# Designing a nanobody against an SRPBCC family protein

The target is an SRPBCC family protein from Actinomycetota, possibly a single domain of a longer chain.

Target sequence: MKQVQKHSTVEVEVDAVPEAVWAVVADVTRVGEWSHECRSVEWLAGADGAQGARPGARFRGRNRASIWTWSRTSEVLQADAPRTLVWRTLPTRLFPDSTEWRIELEPSGTGTRIRQSFHVVRAPWLLDRLYARLIPSHQDRDARLVEDLRRIGEVARSAVST

Starting nanobody (VHH): EVQLVESGGGLVQAGGSLRLSCVASGITGPSITMAWYRQPPGNERDWVATILFGFALYADSVKGRFTVSRDNAKNTLYLQMNSLEPEDTATYYCWDEYYDIWGQGTLVTVSS

Co-folded model of the target and the binder:
């Protein structure tokens, strides 16, 4: 019986310093440069300051996977530069599911170890079954998340060299 | 540019049927959620039906009479309206959740 993956953690080492990696991940409007699924993000009203991510800031992501497109609003729960970013997708009447995401950065040699984890906070059985069947990548995200983290590293290196 | 274009409206006698179409152009894939709304003359826009993946939800006033469906290969959302009543007279609008856009609407007039 197919269902969405409820939690996971992936890690990569990248050749960019933690501050450079942070500049990429904390600016959620850059998500389309690295995410396999999220195509674009906008900060929502009252949270569009030039300061970047902070607790309580909300953003709307527009996603594509399989043939489908959808959007979700998320809230930043923690933004401790340059180490920890936590956000949670907000449940709505139409999409009552919720997932918490975490990115953690640690210095590692001359670069950064990036750890990304998620756990599903709420998954109504109907949406769980529908997403698992109609968006198969949600059954096992690990390989795609590893590729996202590698791309984050590549983007962070490119920004420093320019 | 992403656009939604509704068609299929017109004048119909009470008890009749119409099928509305909403063609989406410029999209990269179907939105999980699309909906039909209607605005009766001089009134606010009211929700009619929503499609979520392939599942339909309806306002009580149209349940059993209207059917929403879609053809993803044609990027088209449909509203089959049966047993039409004069109170169904309105401009019908298509809405796409992903882009948060509306079509320009198609007028349905149901005469008694």

The site on the target combines strand residues, including R60, R62 and W68 through S71, with loop residues such as F95 and the helical residues L127, L130, Y131 and L134. Both chains are numbered sequentially, without an antibody numbering scheme.

All structures here are modeled, and the effects on binding are estimates that no experiment has tested. Each mutant carries binder substitutions made in the parent sequence, meaning the best design so far.

1. L52I with F53L, both in CDR2, is predicted to make binding much weaker. In the parent, binder F53 lies against target W68, L130, Y131, L134 and I135, while binder L52 only grazes the surface. The mutant cannot be placed reliably, so its contacts offer no explanation, though losing a well-surrounded ring is a plausible cause.

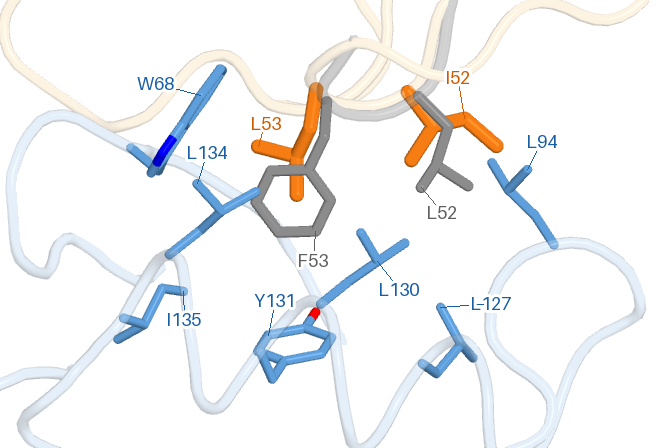
L52I and F53L laid onto the parent's pose near target W68, L130 and Y131, with old side chains gray, new ones orange and target residues blue. Only one of the repeated predictions is pictured each time, with dashes for its possible hydrogen bonds; the text goes by what most predictions agree on, which may be fewer bonds.

2. Against the target, the L52F/F55L form is expected to perform on a par with the parent sequence. The larger F52 packs against target F95, L127, L130 and Y131, and L55 reaches target L130 where F55 had no steady partner. Binder I32 loses target Y131, however, and the added contacts bring no net gain.

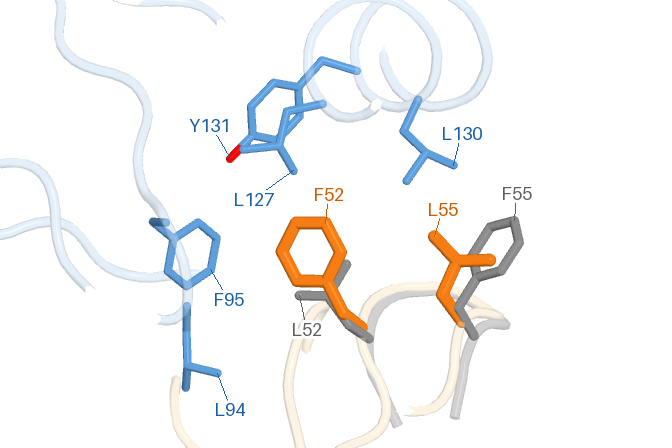
L52F and F55L with target F95, L127, L130 and Y131.

3. L52F with G54F in the binder, when compared with the parent sequence, produces tighter predicted binding. F52 makes the same contacts as in mutant 2, and binder I32 again loses target Y131. F54 sets a ring against target W68, where glycine had no lasting contact. That aromatic pairing may be the difference, although this mutant also keeps F55. Both substitutions carry forward.

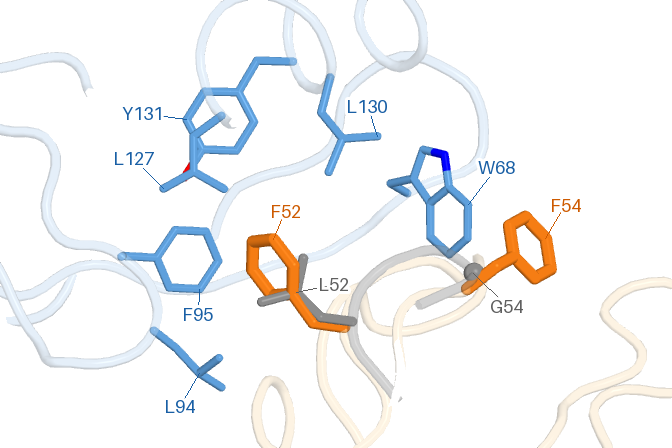
L52F and G54F with target W68, F95, L127 and Y131.

4. F52L with F54V makes modeled binding weaker. Leucine only brushes the hydrophobic patch that F52 covered, and valine loses target W68. Both side chains are still nonpolar, so the likely problem is their shorter reach.

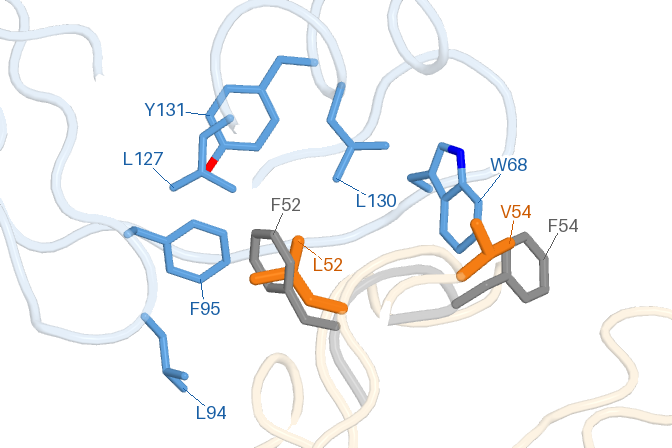
F52L and F54V with target W68, F95, L127 and L130.

5. Against the target, the F54V/E97D form is predicted to perform worse than the parent sequence. V54 again misses target W68. In CDR3, D97 keeps glutamate's salt bridge and backbone hydrogen bond to target R60 but, being one carbon shorter, no longer bonds to target S71. Either loss could matter.

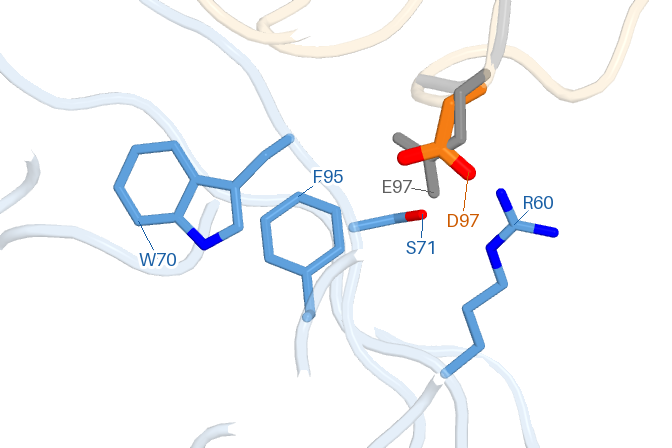
E97D with target R60, W70 and S71.

6. I32M with Y99F, when compared with the parent sequence, produces about equivalent computed binding. In CDR1, M32 keeps the backbone pairing with target T69 and the packing on W70, while trading W68 for Y131. Binder position 99 only skims target R62, with or without its hydroxyl.

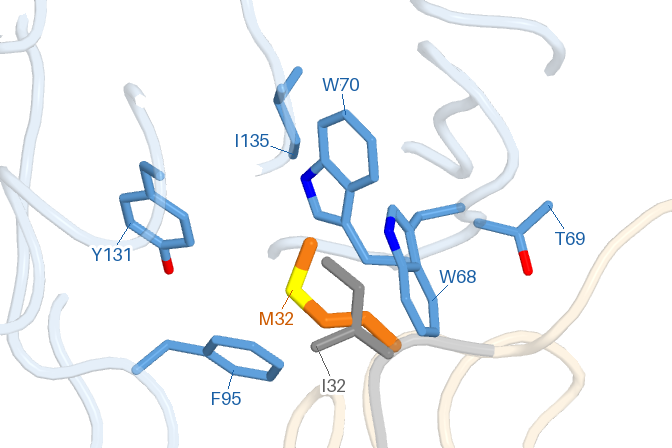
I32M with target W68, T69, W70 and Y131.

7. F53L with Y99F is expected to make binding much weaker. The model finds no dependable placement, leaving no new contacts to inspect. Since Y99F is tolerated in mutant 6, suspicion falls on removing the F53 ring from target W68, L130, Y131 and L134.

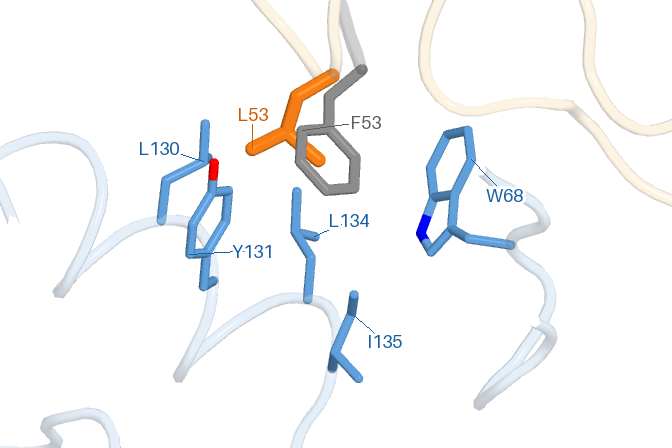
F53L laid onto the parent's pose, with target W68, L130, Y131 and L134.

8. Against the target, the F54W/Y98K form is predicted to perform far worse than the parent sequence. Its position on the target is uncertain, so any cause is conjecture. Tryptophan may be too bulky beside target W68. Lysine replaces a ring that rested on target R62, N63, T69 and W70, and could bring a positive charge close to that arginine.

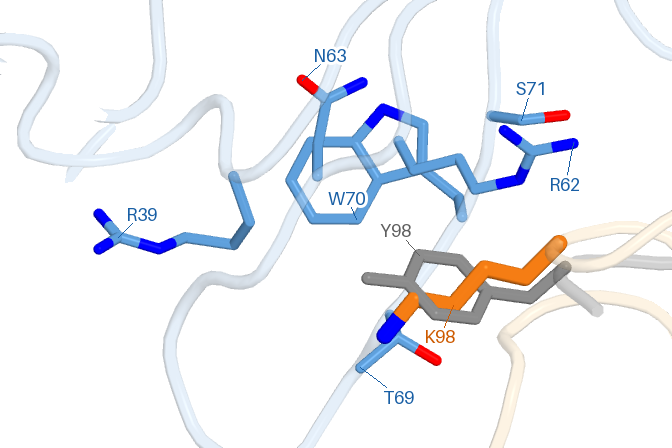
Y98K with target R62, N63, T69 and W70.

9. E97M with Y98F in the binder, compared with the parent sequence, produces much looser modeled binding. Methionine packs on target F95 but gives up all of glutamate's polar bonds to target R60 and S71. F98 keeps most of tyrosine's contacts, losing only target N63. The larger chemical change at 97 seems the likelier cause.

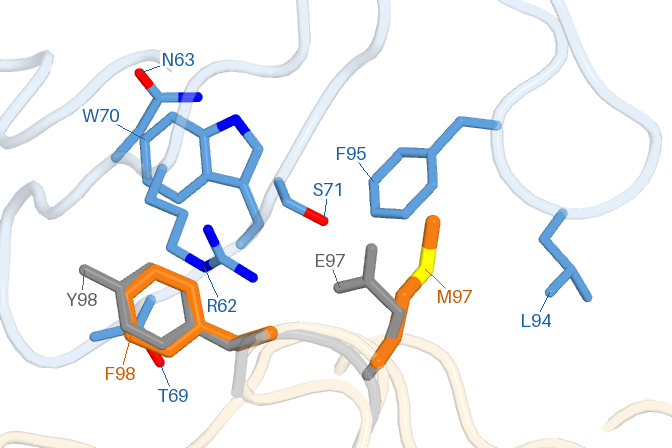
E97M and Y98F with target R62, W70, S71 and F95.

10. S31R with I32L makes predicted binding much weaker. R31 hydrogen-bonds to target T69, which serine hardly reached, and L32 swaps target W68 for F95. Elsewhere, binder W95 and E97 gain packing, but G29 loses its bond to target T69 and F52 loses target L130 and Y131. These CDR1 substitutions may unsettle the neighboring loop.

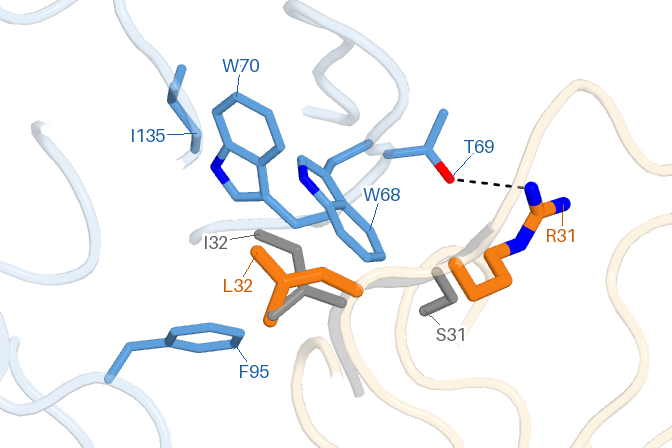
S31R and I32L with target W68, T69, W70 and F95.

11. Against the target, the G29W/S31G form is computed to perform worse than the parent sequence. W29 spreads over target R64 through I67 and T69, losing glycine's backbone hydrogen bond to T69, while G31 gains one. The contacts do not explain the decline.

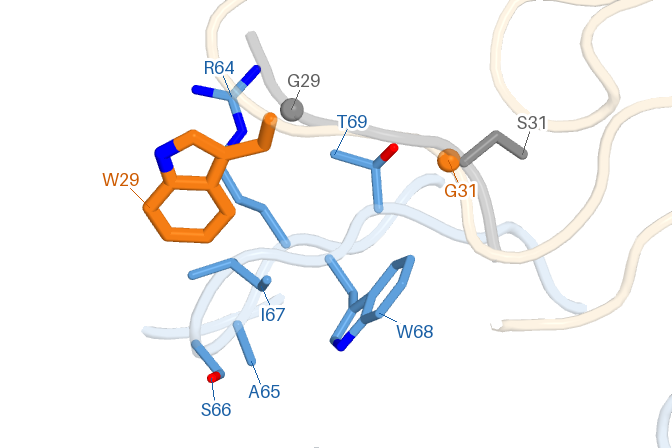
G29W and S31G with target R64, S66, I67 and T69.

12. F53L with Y98F, when compared with the parent sequence, produces much looser predicted binding. F98 retains all of tyrosine's contacts, whereas L53 loses target Y131. Binder F52 also loses target L130, and binder E97 its bond to the backbone of target S71. The pattern again points toward position 53.

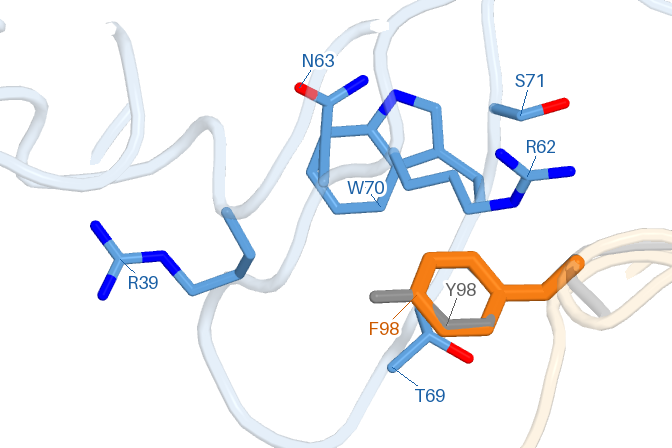
Y98F with target R62, N63, T69 and W70.

13. P30V with E97Q is predicted to make binding stronger. Valine has the backbone NH that proline lacks, and position 30 now pairs with the backbone of target I67 as well as T69. Binder S31 gains a bond to target T69, while binder G29 loses one and framework R70 leaves target W68. Neutral Q97 gives up target R60 but keeps the hydrogen bonds to S71, adds another through its backbone, and packs on target F95. Neither substitution can be credited alone, and both carry forward.

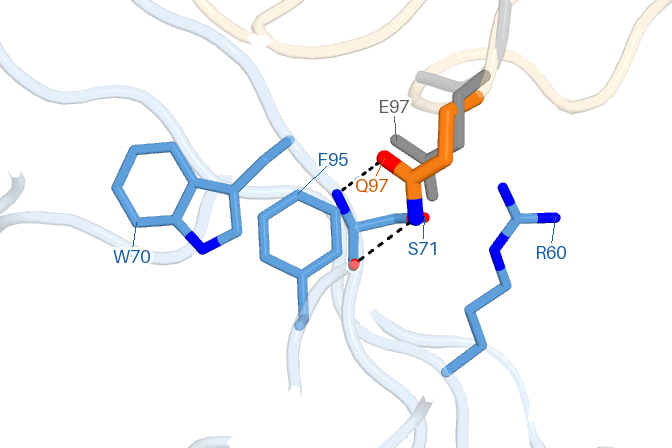
E97Q with target R60, S71 and F95.

14. Against the target, the F55L/Y98F form is expected to perform on a par with the parent sequence. L55 touches target L130 more lightly than F55, and binder T28 loses its hydrogen bond to target R64. F98 preserves tyrosine's contacts, suggesting that the hydroxyl is dispensable and that the partner substitutions drive the losses in mutants 9 and 12.

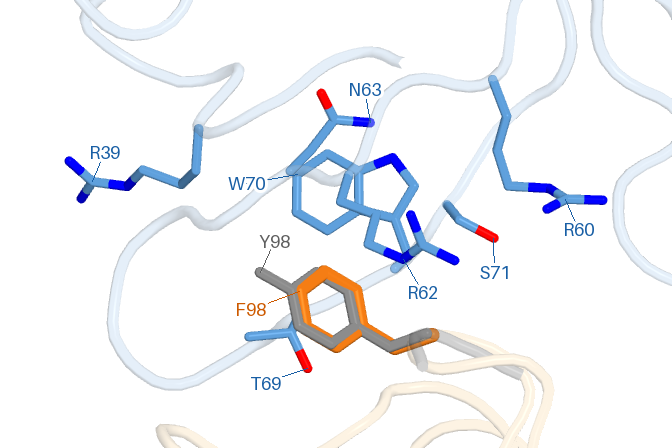
Y98F with target R62, N63, T69 and W70.

15. F52I with F53L in the binder, compared with the parent sequence, produces much looser computed binding. I52 only grazes target L94 and Y131, abandoning F95, L127 and L130. L53 keeps most of its neighbors but loses target I135. Two smaller side chains probably cover this broad hydrophobic surface poorly.

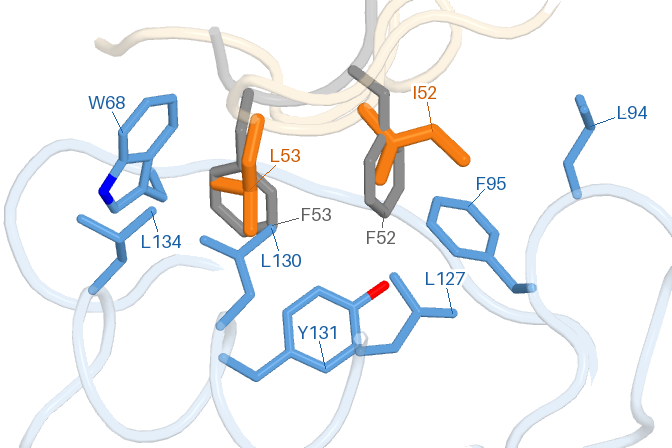
F52I and F53L with target F95, L127, L130 and Y131.

16. F53Y with Y98P makes modeled binding weaker. Y53 loses target L130 and I135, perhaps because its hydroxyl suits those nonpolar neighbors poorly. P98 loses target N63 and the backbone hydrogen bond to R62, though binder Y99 picks up a bond to that arginine. Binder V30 and S31 each shed a bond to target T69, while T28 gains one.

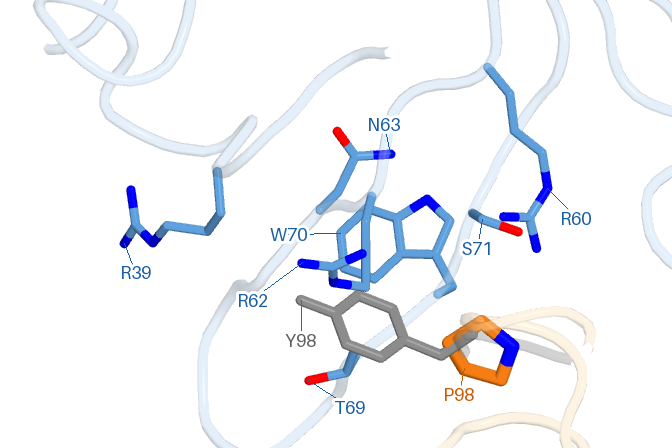
Y98P with target R62, N63, T69 and W70.

17. Against the target, the T28Y/F53S form is predicted to perform far worse than the parent sequence. Y28 packs on and hydrogen-bonds to target R39 and R64, where threonine bonded only to R64. Small, polar S53 loses target L130, Y131 and I135, and binder F52 loses target L127. The lost hydrophobic packing probably outweighs the gains at 28.

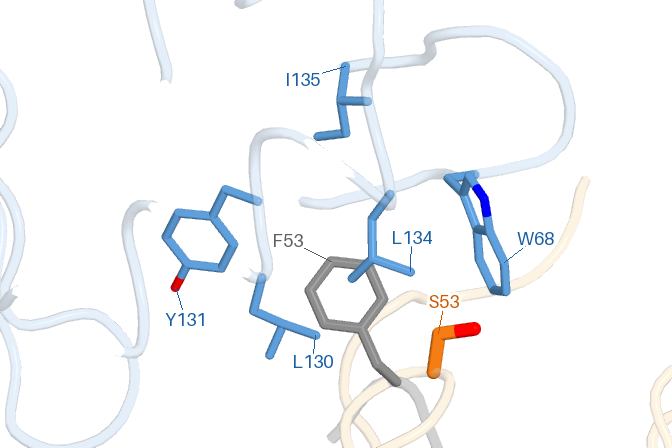
F53S with target W68, L130, Y131, L134 and I135.

The best design is mutant 13, which carries P30V, L52F, G54F and E97Q and is predicted to bind far better than the starting nanobody.

Final sequence: EVQLVESGGGLVQAGGSLRLSCVASGITGVSITMAWYRQPPGNERDWVATIFFFFALYADSVKGRFTVSRDNAKNTLYLQMNSLEPEDTATYYCWDQYYDIWGQGTLVTVSS

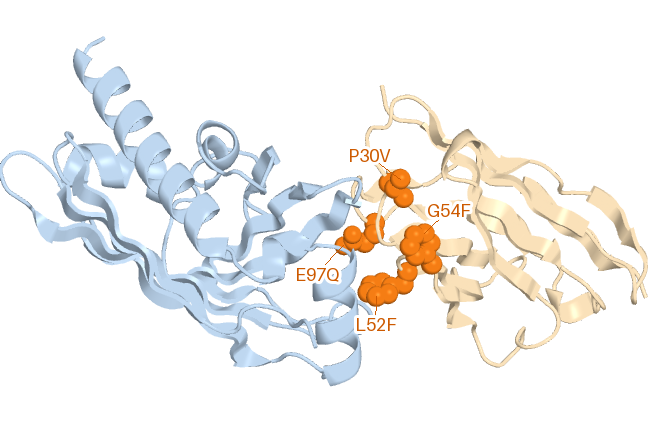
The final complex, with the target pale blue, the binder pale orange and the side chains that differ from the start shown as orange spheres.

For this target, the predictions favor a cluster of phenylalanines in CDR2. Binder F53 looks the most important, sitting among target W68, L130, Y131, L134 and I135. Every mutant replacing it fares worse, although each also has a second substitution. Binder F52 extends the cluster toward target F95 and L127, and F54 covers target W68 and L134. Position 55 appears to accept leucine too.

In CDR1, the models favor backbone pairing with target I67 and T69, supplied by V30 and a hydrophobic residue at 32, isoleucine or methionine. In CDR3, they favor a side chain at 97 that can hydrogen-bond to target S71, with glutamine in the best design, and an aromatic ring at 98 against target R62 and W70. Binder D100 keeps a salt bridge to target R60, though it is never varied.

The predictions argue against shrinking the rings at 52 to 54, putting a short or nonpolar side chain at 97, or placing lysine or proline at 98. They also discourage bulky additions at 29 or 31, where the mutants gain local contacts yet fare worse overall.